The target is a bacterial DUF192 domain-containing protein.

Target sequence: MGRIFLALAFMFFAFVARADEAQPMRLPVDKEQLTFITSTGNKINFALEVADTDEARVRGLMWRTDFPKDRAMIFILGEMRRIVMWMQNTPLPLDMVFLDDKGRVVAIHENAVPFSENLISSEVPAAYAVELLAGTVKRTGIKVGDRAIHRVICGECRS

Starting minibinder sequence: MTEEIKAVKAEIKELKAELGIDADYPHMSAPKDGDFTPEEQAKIKRIFRLELKLHDLKEAAAQ

Here is the predicted structure of the unmutated complex.
């Protein structure tokens, strides 16, 4: 009786805590919030994690289970091209918001399916991708044409 | 750098060249405008899998 309980506890721990193989990446939360300004004039703020290296962009929110609804991750691509993403190893459902090089929302993909390996495209050129918990776009009213503001989104930044 | 890391990097570079992408081109960038053929989609997914494998190999080597 007691040995069976120990085996079940071990299996549960192994199922939940595969730390060495499934550690999520946690980027520093930037001091500046990411702000969206909607067409109705509302300002929507997110604490921001910035993915500006190849390694950070590869990992993204893989294995992440702790992402607050007022948190965003921004992926910096460096030039205007169609962005391609997927949800491999990603347990949280996400909304994806694509920005041009001036911070305008040019495309939105809502409710990306956890763990899906289907490719998701911005369909139009974009310079940034912003990932949010799924349902955030509907809750906040962020739409194509809205403006995102943050120091890493710079219309006057030089390369 | 292990021989596995070197081989993975070489395959990524070859796949990017087949898609018309420079080797230094960032992860997540589409190779060109327009729709992807099934063959192009398979290559993009292969690159994504290899980039994750490369990350895992580098992480293991640092342990």
């Amino acid at each position: 009786m007691g040995r069976i309980f120990l085996a079940l506890a071990f299996m549960f721990f192994a199922f939940v805590a595969r730390a060495d193989e499934a550690q999520p990446m946690r980027l520093p939360v930037d001091k500046e919030q990411l702000t969206f300004i909607t067409s109705t004039g509302n300002k929507i703020n997110f604490a921001l994690e910035v993915a500006d290296t190849d390694e950070a962009r590869v990992r993204g929110l893989m294995w992440r289970t702790d992402f607050p609804k007022d948190r965003a991750m921004i992926f910096i691509l460096g030039e205007m091209r169609r962005i391609v993403m997927w949800m491999q190893n990603t347990p949280l459902p996400l909304d994806m918001v694509f920005l041009d090089d001036k911070g305008r929302v040019v495309a939105i993909h809502e409710n990306a399916v956890p763990f899906s390996e289907n490719l998701i495209s911005s369909e139009v050129p974009a310079a940034y991708a912003v990932e949010l918990l799924a349902g955030t776009v509907k809750r906040t009213g962020i739409k194509v044409g809205d403006r995102a503001i943050h120091r890493v989104i710079c219309g006057e930044c030089r390369s | 750098m292990t021989e596995e890391i070197k081989a993975v990097k070489a395959e990524i570079k070859e796949l990017k060249a087949e898609l018309g992408i420079d080797a230094d081109y960032p992860h997540m960038s589409a190779p060109k405008d327009g729709d992807f053929t099934p063959e192009e989609q398979a290559k993009i997914k292969r690159i994504f899998r290899l980039e994750l494998k490369l990350h895992d190999l580098k992480e293991a080597a640092a342990q």

Nothing here was measured in an assay: all structures and effects on binding are a model's predictions.

What does R49P/E59Y do in the binder's second helix? Predicted binding is weaker than for the starting design, which remains the baseline. Binder Arg49 had rested on target Trp86 and formed a salt bridge with target Glu117, while binder Glu59 only grazed the target. The model cannot place this variant reliably; proline may disrupt the helix as well as removing the charge pair.

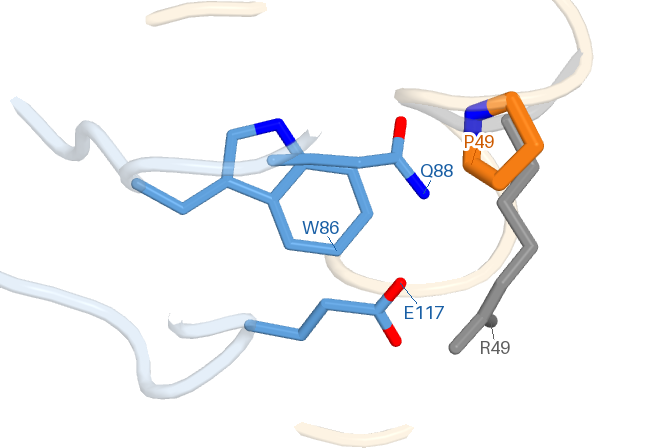
R49P near target Trp86, Gln88 and Glu117, with the old side chain gray, the new one orange and target residues blue. Each close-up shows one of several predicted models, with close polar atoms joined by dashes; the description keeps to bonds found in a majority of the models.

How do two tyrosines, P31Y/I44Y, fare? The pair is computed to be unfavorable. In the baseline, the binder's loop residue Pro31 has no lasting contact, and its helical Ile44 lies against target Leu119. No dependable complex emerges, so crowding by a ring at position 44 is only a possibility.

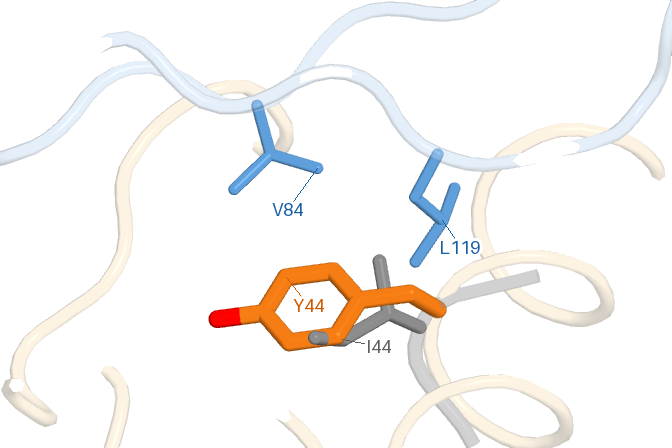
I44Y beside target Val84 and Leu119.

What if the binder's loop gains two acids, A30E/G34D? This variant is less likely to bind, by the model. Both original residues hydrogen-bond to target Arg82 through their backbones. The new arrangement is uncertain, but losing glycine's flexibility could disturb those bonds despite the complementary charge.

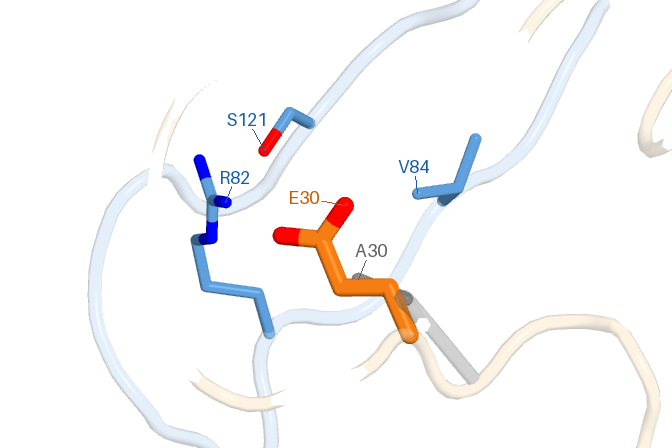
A30E with target Arg82, Val84 and Ser121.

How does S29V/D56N, with a swap each in loop and helix, compare? Predicted binding is stronger, and this becomes the baseline. Where binder Ser29 brushed target Leu77 and Arg82, Val29 settles against target Arg81. Position 56 has no steady contact before or after, so valine's nonpolar packing is a plausible cause, though it is not tested alone.

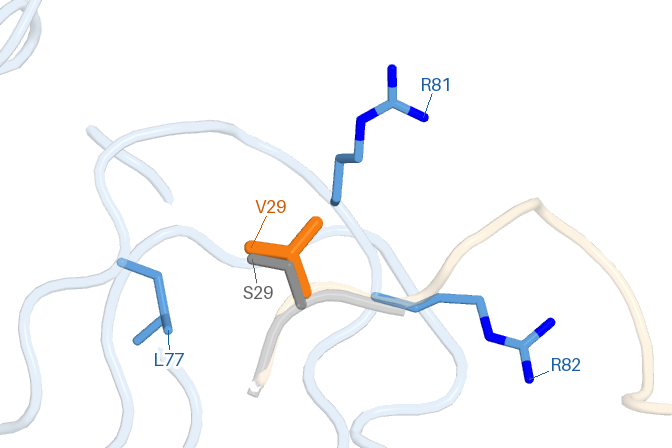
S29V among target Leu77, Arg81 and Arg82.

What comes of the loop swaps M28R/A30L? The variant is expected to be a weaker binder. Binder Met28 had nestled among target Arg57, Phe75, Leu77, Ile83 and Met85, with a backbone hydrogen bond to Val84. Arginine trades all this for a bond to the backbone of target Val58, perhaps because its charge suits that largely nonpolar patch poorly. Binder Leu30 keeps the backbone bond to target Arg82 but leans on Val84.

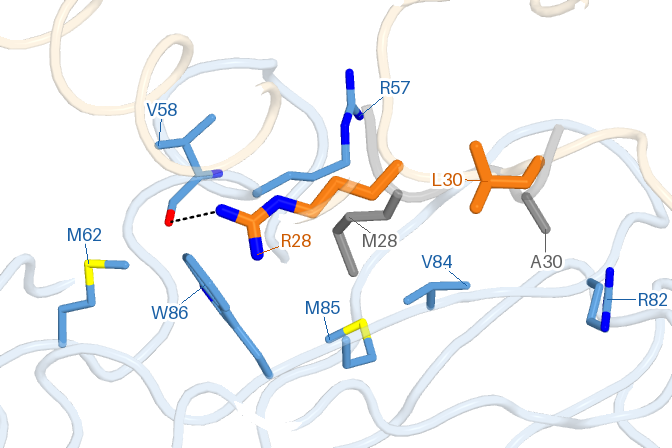
M28R/A30L with target Arg57, Val58, Arg82, Val84 and Met85.

And M28Y/R49K? It is computed to be favorable and is carried forward as the baseline. Binder Tyr28 retains packing against target Arg57 and Leu77 and the backbone bond to Val84. Binder Lys49, still long and positive, meets target Trp86 and Glu117 as arginine did. Other loop contacts disappear, so the contacts do not explain the gain.

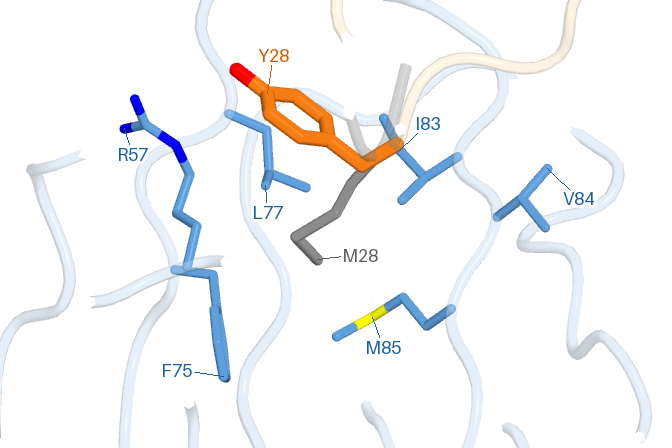
M28Y among target Arg57, Phe75, Leu77, Ile83, Val84 and Met85.

What is the effect of H27T/K49R? Predicted binding is much weaker. In the binder's loop, His27 had only skimmed target Val58, and threonine finds no regular partner. The restored binder Arg49 keeps lysine's contacts with target Trp86 and Glu117. Such small differences leave the drop unexplained.

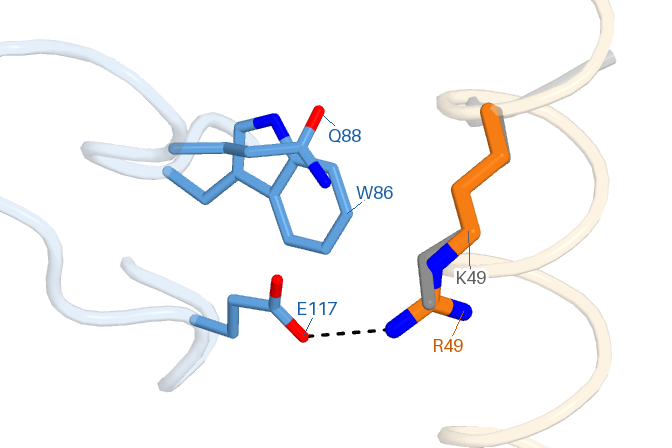
K49R beside target Trp86, Gln88 and Glu117.

Where does Y28G/E59K leave the design? Predicted binding is about the same, and the baseline stays. Binder Gly28 gives up the ring's packing but keeps the backbone bond to target Val84, while binder His27 moves against target Arg57 and Val58, possibly compensating. At binder position 59, glutamate had paired with target Arg59 while lying near the like-charged Glu55; lysine instead faces a like charge in target Arg59.

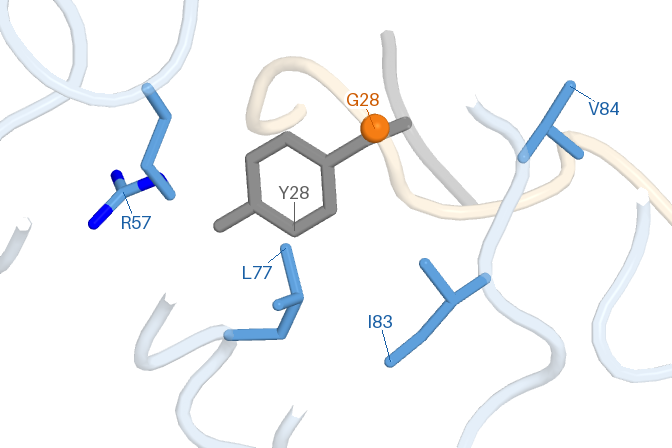
Y28G with target Arg57, Leu77, Ile83 and Val84.

How does the second helix take Q41M/H55K? By the model, binding becomes far less likely. In the baseline, binder Gln41 touches target Leu119, and binder His55 lies against target Asp54, Glu55 and Val58. Lysine might seem suited to those acids, but the variant has no reliable placement, and neither swap can be singled out.

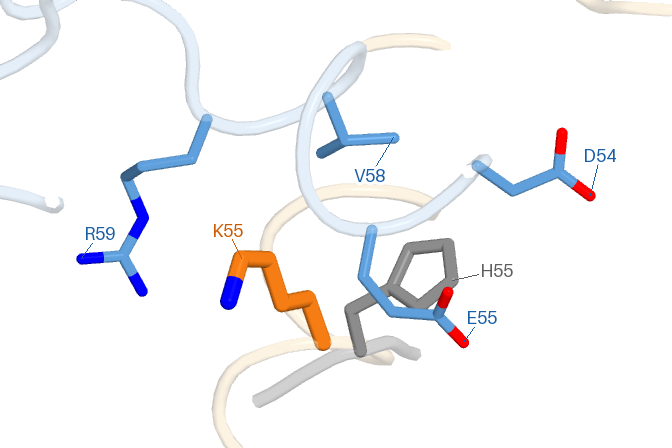
H55K near target Asp54, Glu55, Val58 and Arg59.

What happens when Y25Q/Y28G removes two rings from the loop? The change is computed to be roughly neutral and is not kept. Binder Tyr25 had scarcely reached target Arg81, whereas glutamine hydrogen-bonds to both Arg81 and Glu79. Binder Gly28 again holds the backbone of target Val84, and binder His27 gains contacts, which may offset the lost ring packing.

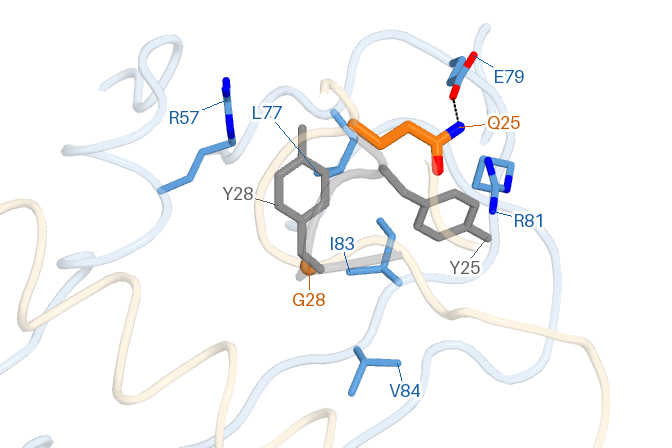
Y25Q/Y28G with target Arg57, Leu77, Glu79, Arg81 and Val84.

What about two phenylalanines on the helix, K45F/H55F? The result is expected to be a much weaker binder. Binder Lys45 had stretched across target Trp86 and Leu119, and binder His55 had adjoined the target's acidic Asp54 and Glu55. Rigid, nonpolar rings may fit these sites badly, though there is no trustworthy structure to confirm it.

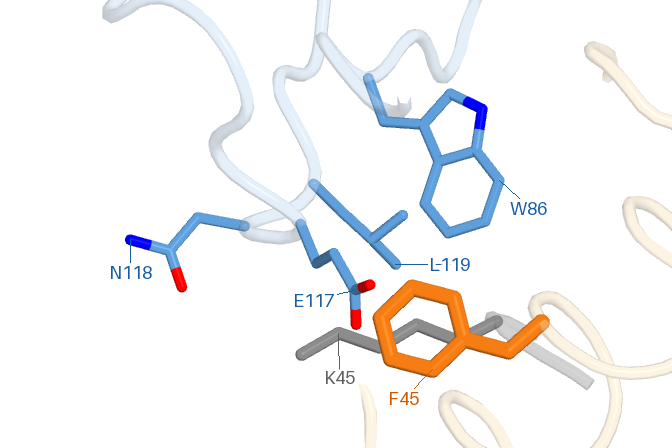
K45F beside target Trp86, Glu117, Asn118 and Leu119.

How does shifting the helix's phenylalanine, K45F/F48M, turn out? It is computed to be strongly unfavorable. Binder Phe48 normally covers target Val84, Met85, Trp86 and Leu119, sharing the latter two with binder Lys45. The model settles on no clear complex. Flexible methionine may replace the ring poorly, but K45F could also be responsible.

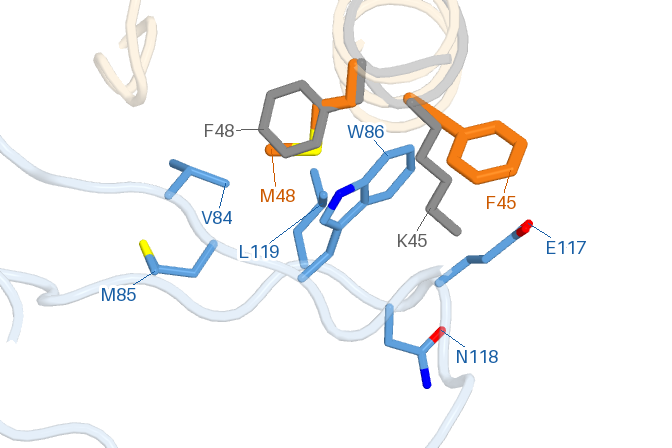
K45F/F48M with target Val84, Met85, Trp86 and Leu119.

What follows from A30Q/L52R? Predicted binding is far weaker, with no dependable bound arrangement. Binder Ala30 had fitted against target Arg82, and binder Leu52 against target Val58, Met62 and Trp63. Putting a charge into that hydrophobic cluster is probably costly, although the larger loop residue may contribute.

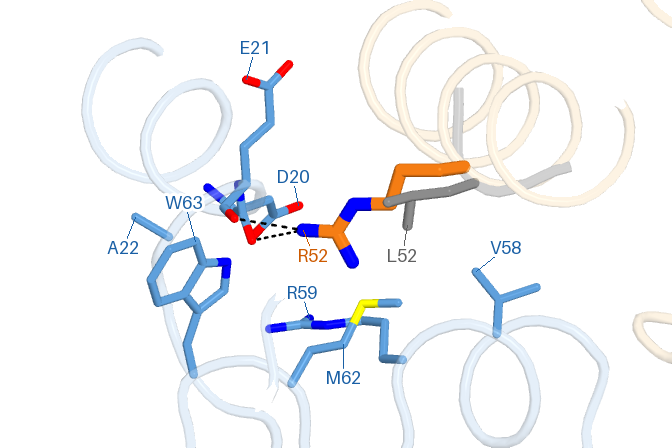
L52R near target Val58, Arg59, Met62 and Trp63.

How does K45Y/L52D, with an acid at that site, perform? The model finds it much less likely to bind. Binder Tyr45 preserves contact with target Trp86 and Leu119 and adds a hydrogen bond to the backbone of Glu117. However, binder Asp52 only grazes target Met62 and Gln88, and the binder shifts. This again suggests that position 52 needs a nonpolar side chain.

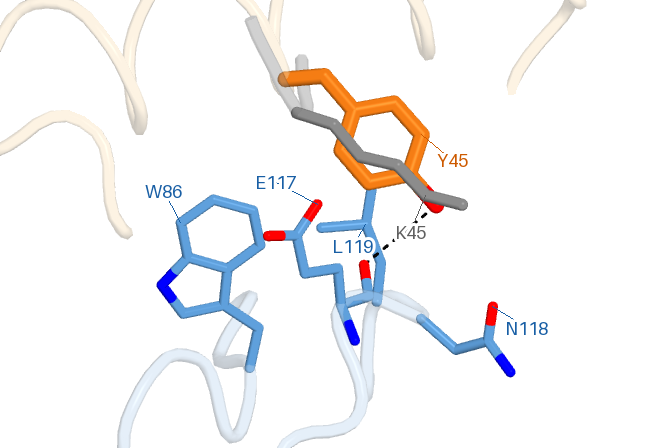
K45Y with target Trp86, Glu117, Asn118 and Leu119.

Does D33H/I44V make a difference? It is computed to be highly unfavorable. The binder's loop position 33 still just brushes target Arg82, and binder Val44 meets target Leu119 as isoleucine did. Valine offers less nonpolar surface, but the contacts do not account for so large a loss.

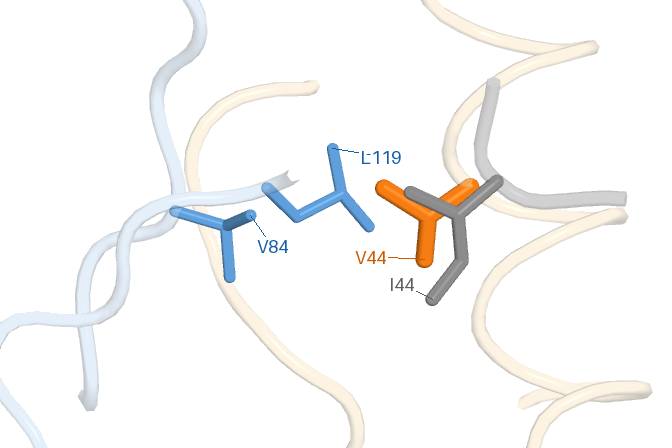
I44V beside target Val84 and Leu119.

What does P26E/K45Y bring? A far weaker binder is expected. Binder Pro26 had little contact beyond a light touch on target Arg81, but may stiffen the loop. Tyrosine again replaces the binder lysine lying over target Trp86 and Leu119. Without a reliable complex, the cause stays open.

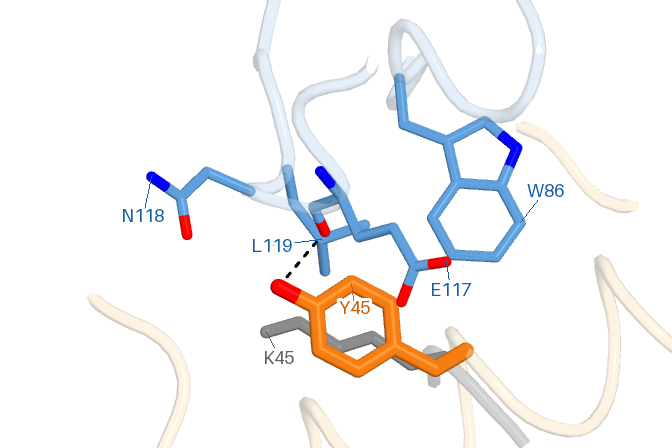
K45Y near target Trp86, Glu117 and Leu119.

What if V29W/F48A enlarges a loop residue and trims a helical one? Predicted binding is much weaker, and the binder's position is uncertain. Alanine cannot span the hydrophobic surface around target Trp86 that binder Phe48 covers, a likely cost. Tryptophan may also be too bulky where binder Val29 meets target Arg81.

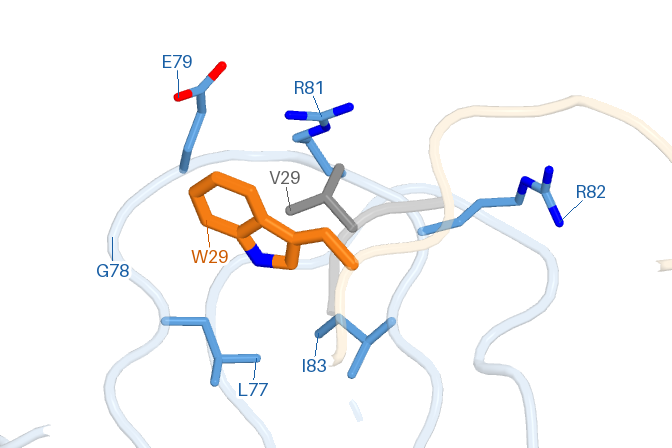
V29W among target Leu77, Glu79, Arg81 and Arg82.

How do two loop alanines, Y28A/V29A, compare? The variant is about as likely to bind, by the model, and the baseline stands. Binder Ala28 keeps the backbone bond to target Val84 without the ring's packing, while binder Ala29 hardly reaches target Arg81 and Arg82. Binder His27 again moves onto target Arg57 and Val58, perhaps making up the difference.

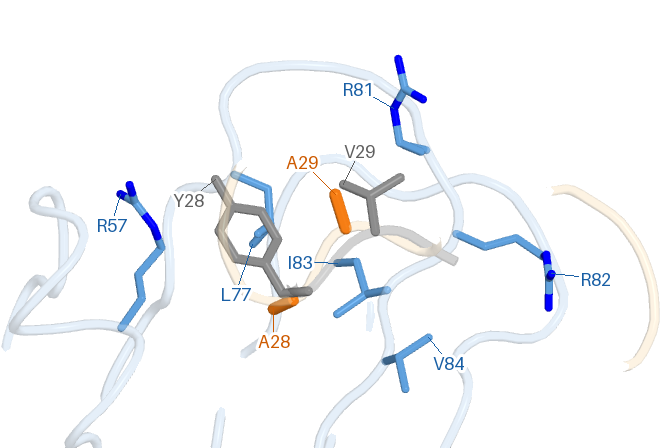
Y28A/V29A with target Arg57, Leu77, Arg81, Arg82 and Val84.

The best design overall carries M28Y/S29V/R49K/D56N, and its predicted binding is much stronger than the starting design's.

Final sequence: MTEEIKAVKAEIKELKAELGIDADYPHYVAPKDGDFTPEEQAKIKRIFKLELKLHNLKEAAAQ

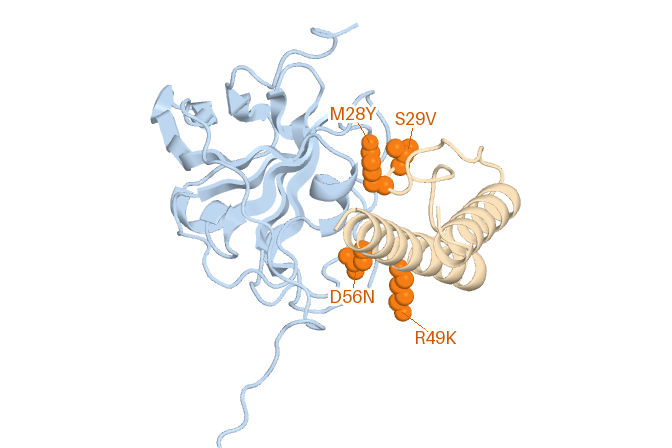
The whole final complex, with the target pale blue, the binder pale orange and side chains that differ from the start as orange spheres.

For this target, the predictions favor a helix that covers nonpolar surface, joined to a loop that pairs with the target's backbone. On the binder's helix, they favor aromatic Phe48 over target Val84, Met85, Trp86 and Leu119, aliphatic Leu52 against target Val58, Met62 and Trp63, and Ile44 beside target Leu119. Polar binder residues border this core: Gln41 at target Leu119, flexible Lys45 along target Trp86, positive Lys49 paired with target Glu117, and His55 by target Asp54 and Glu55. In the final model, binder Asn56 and Glu59 both engage target Arg59.

In the loop, the backbone bonds from binder positions 28 and 30 to target Val84 and Arg82 appear worth preserving. The best design has Tyr28, Val29 and a small Ala30, although glycine or alanine at 28 and alanine at 29 are tolerated in the combinations tried. Because every swap came with a partner, advice on single positions is an inference. With that limit, the predictions argue against a charge at binder position 52, arginine at 28, rings at 45, larger residues at 30, proline within the helix, and replacing Ile44, Phe48 or His55.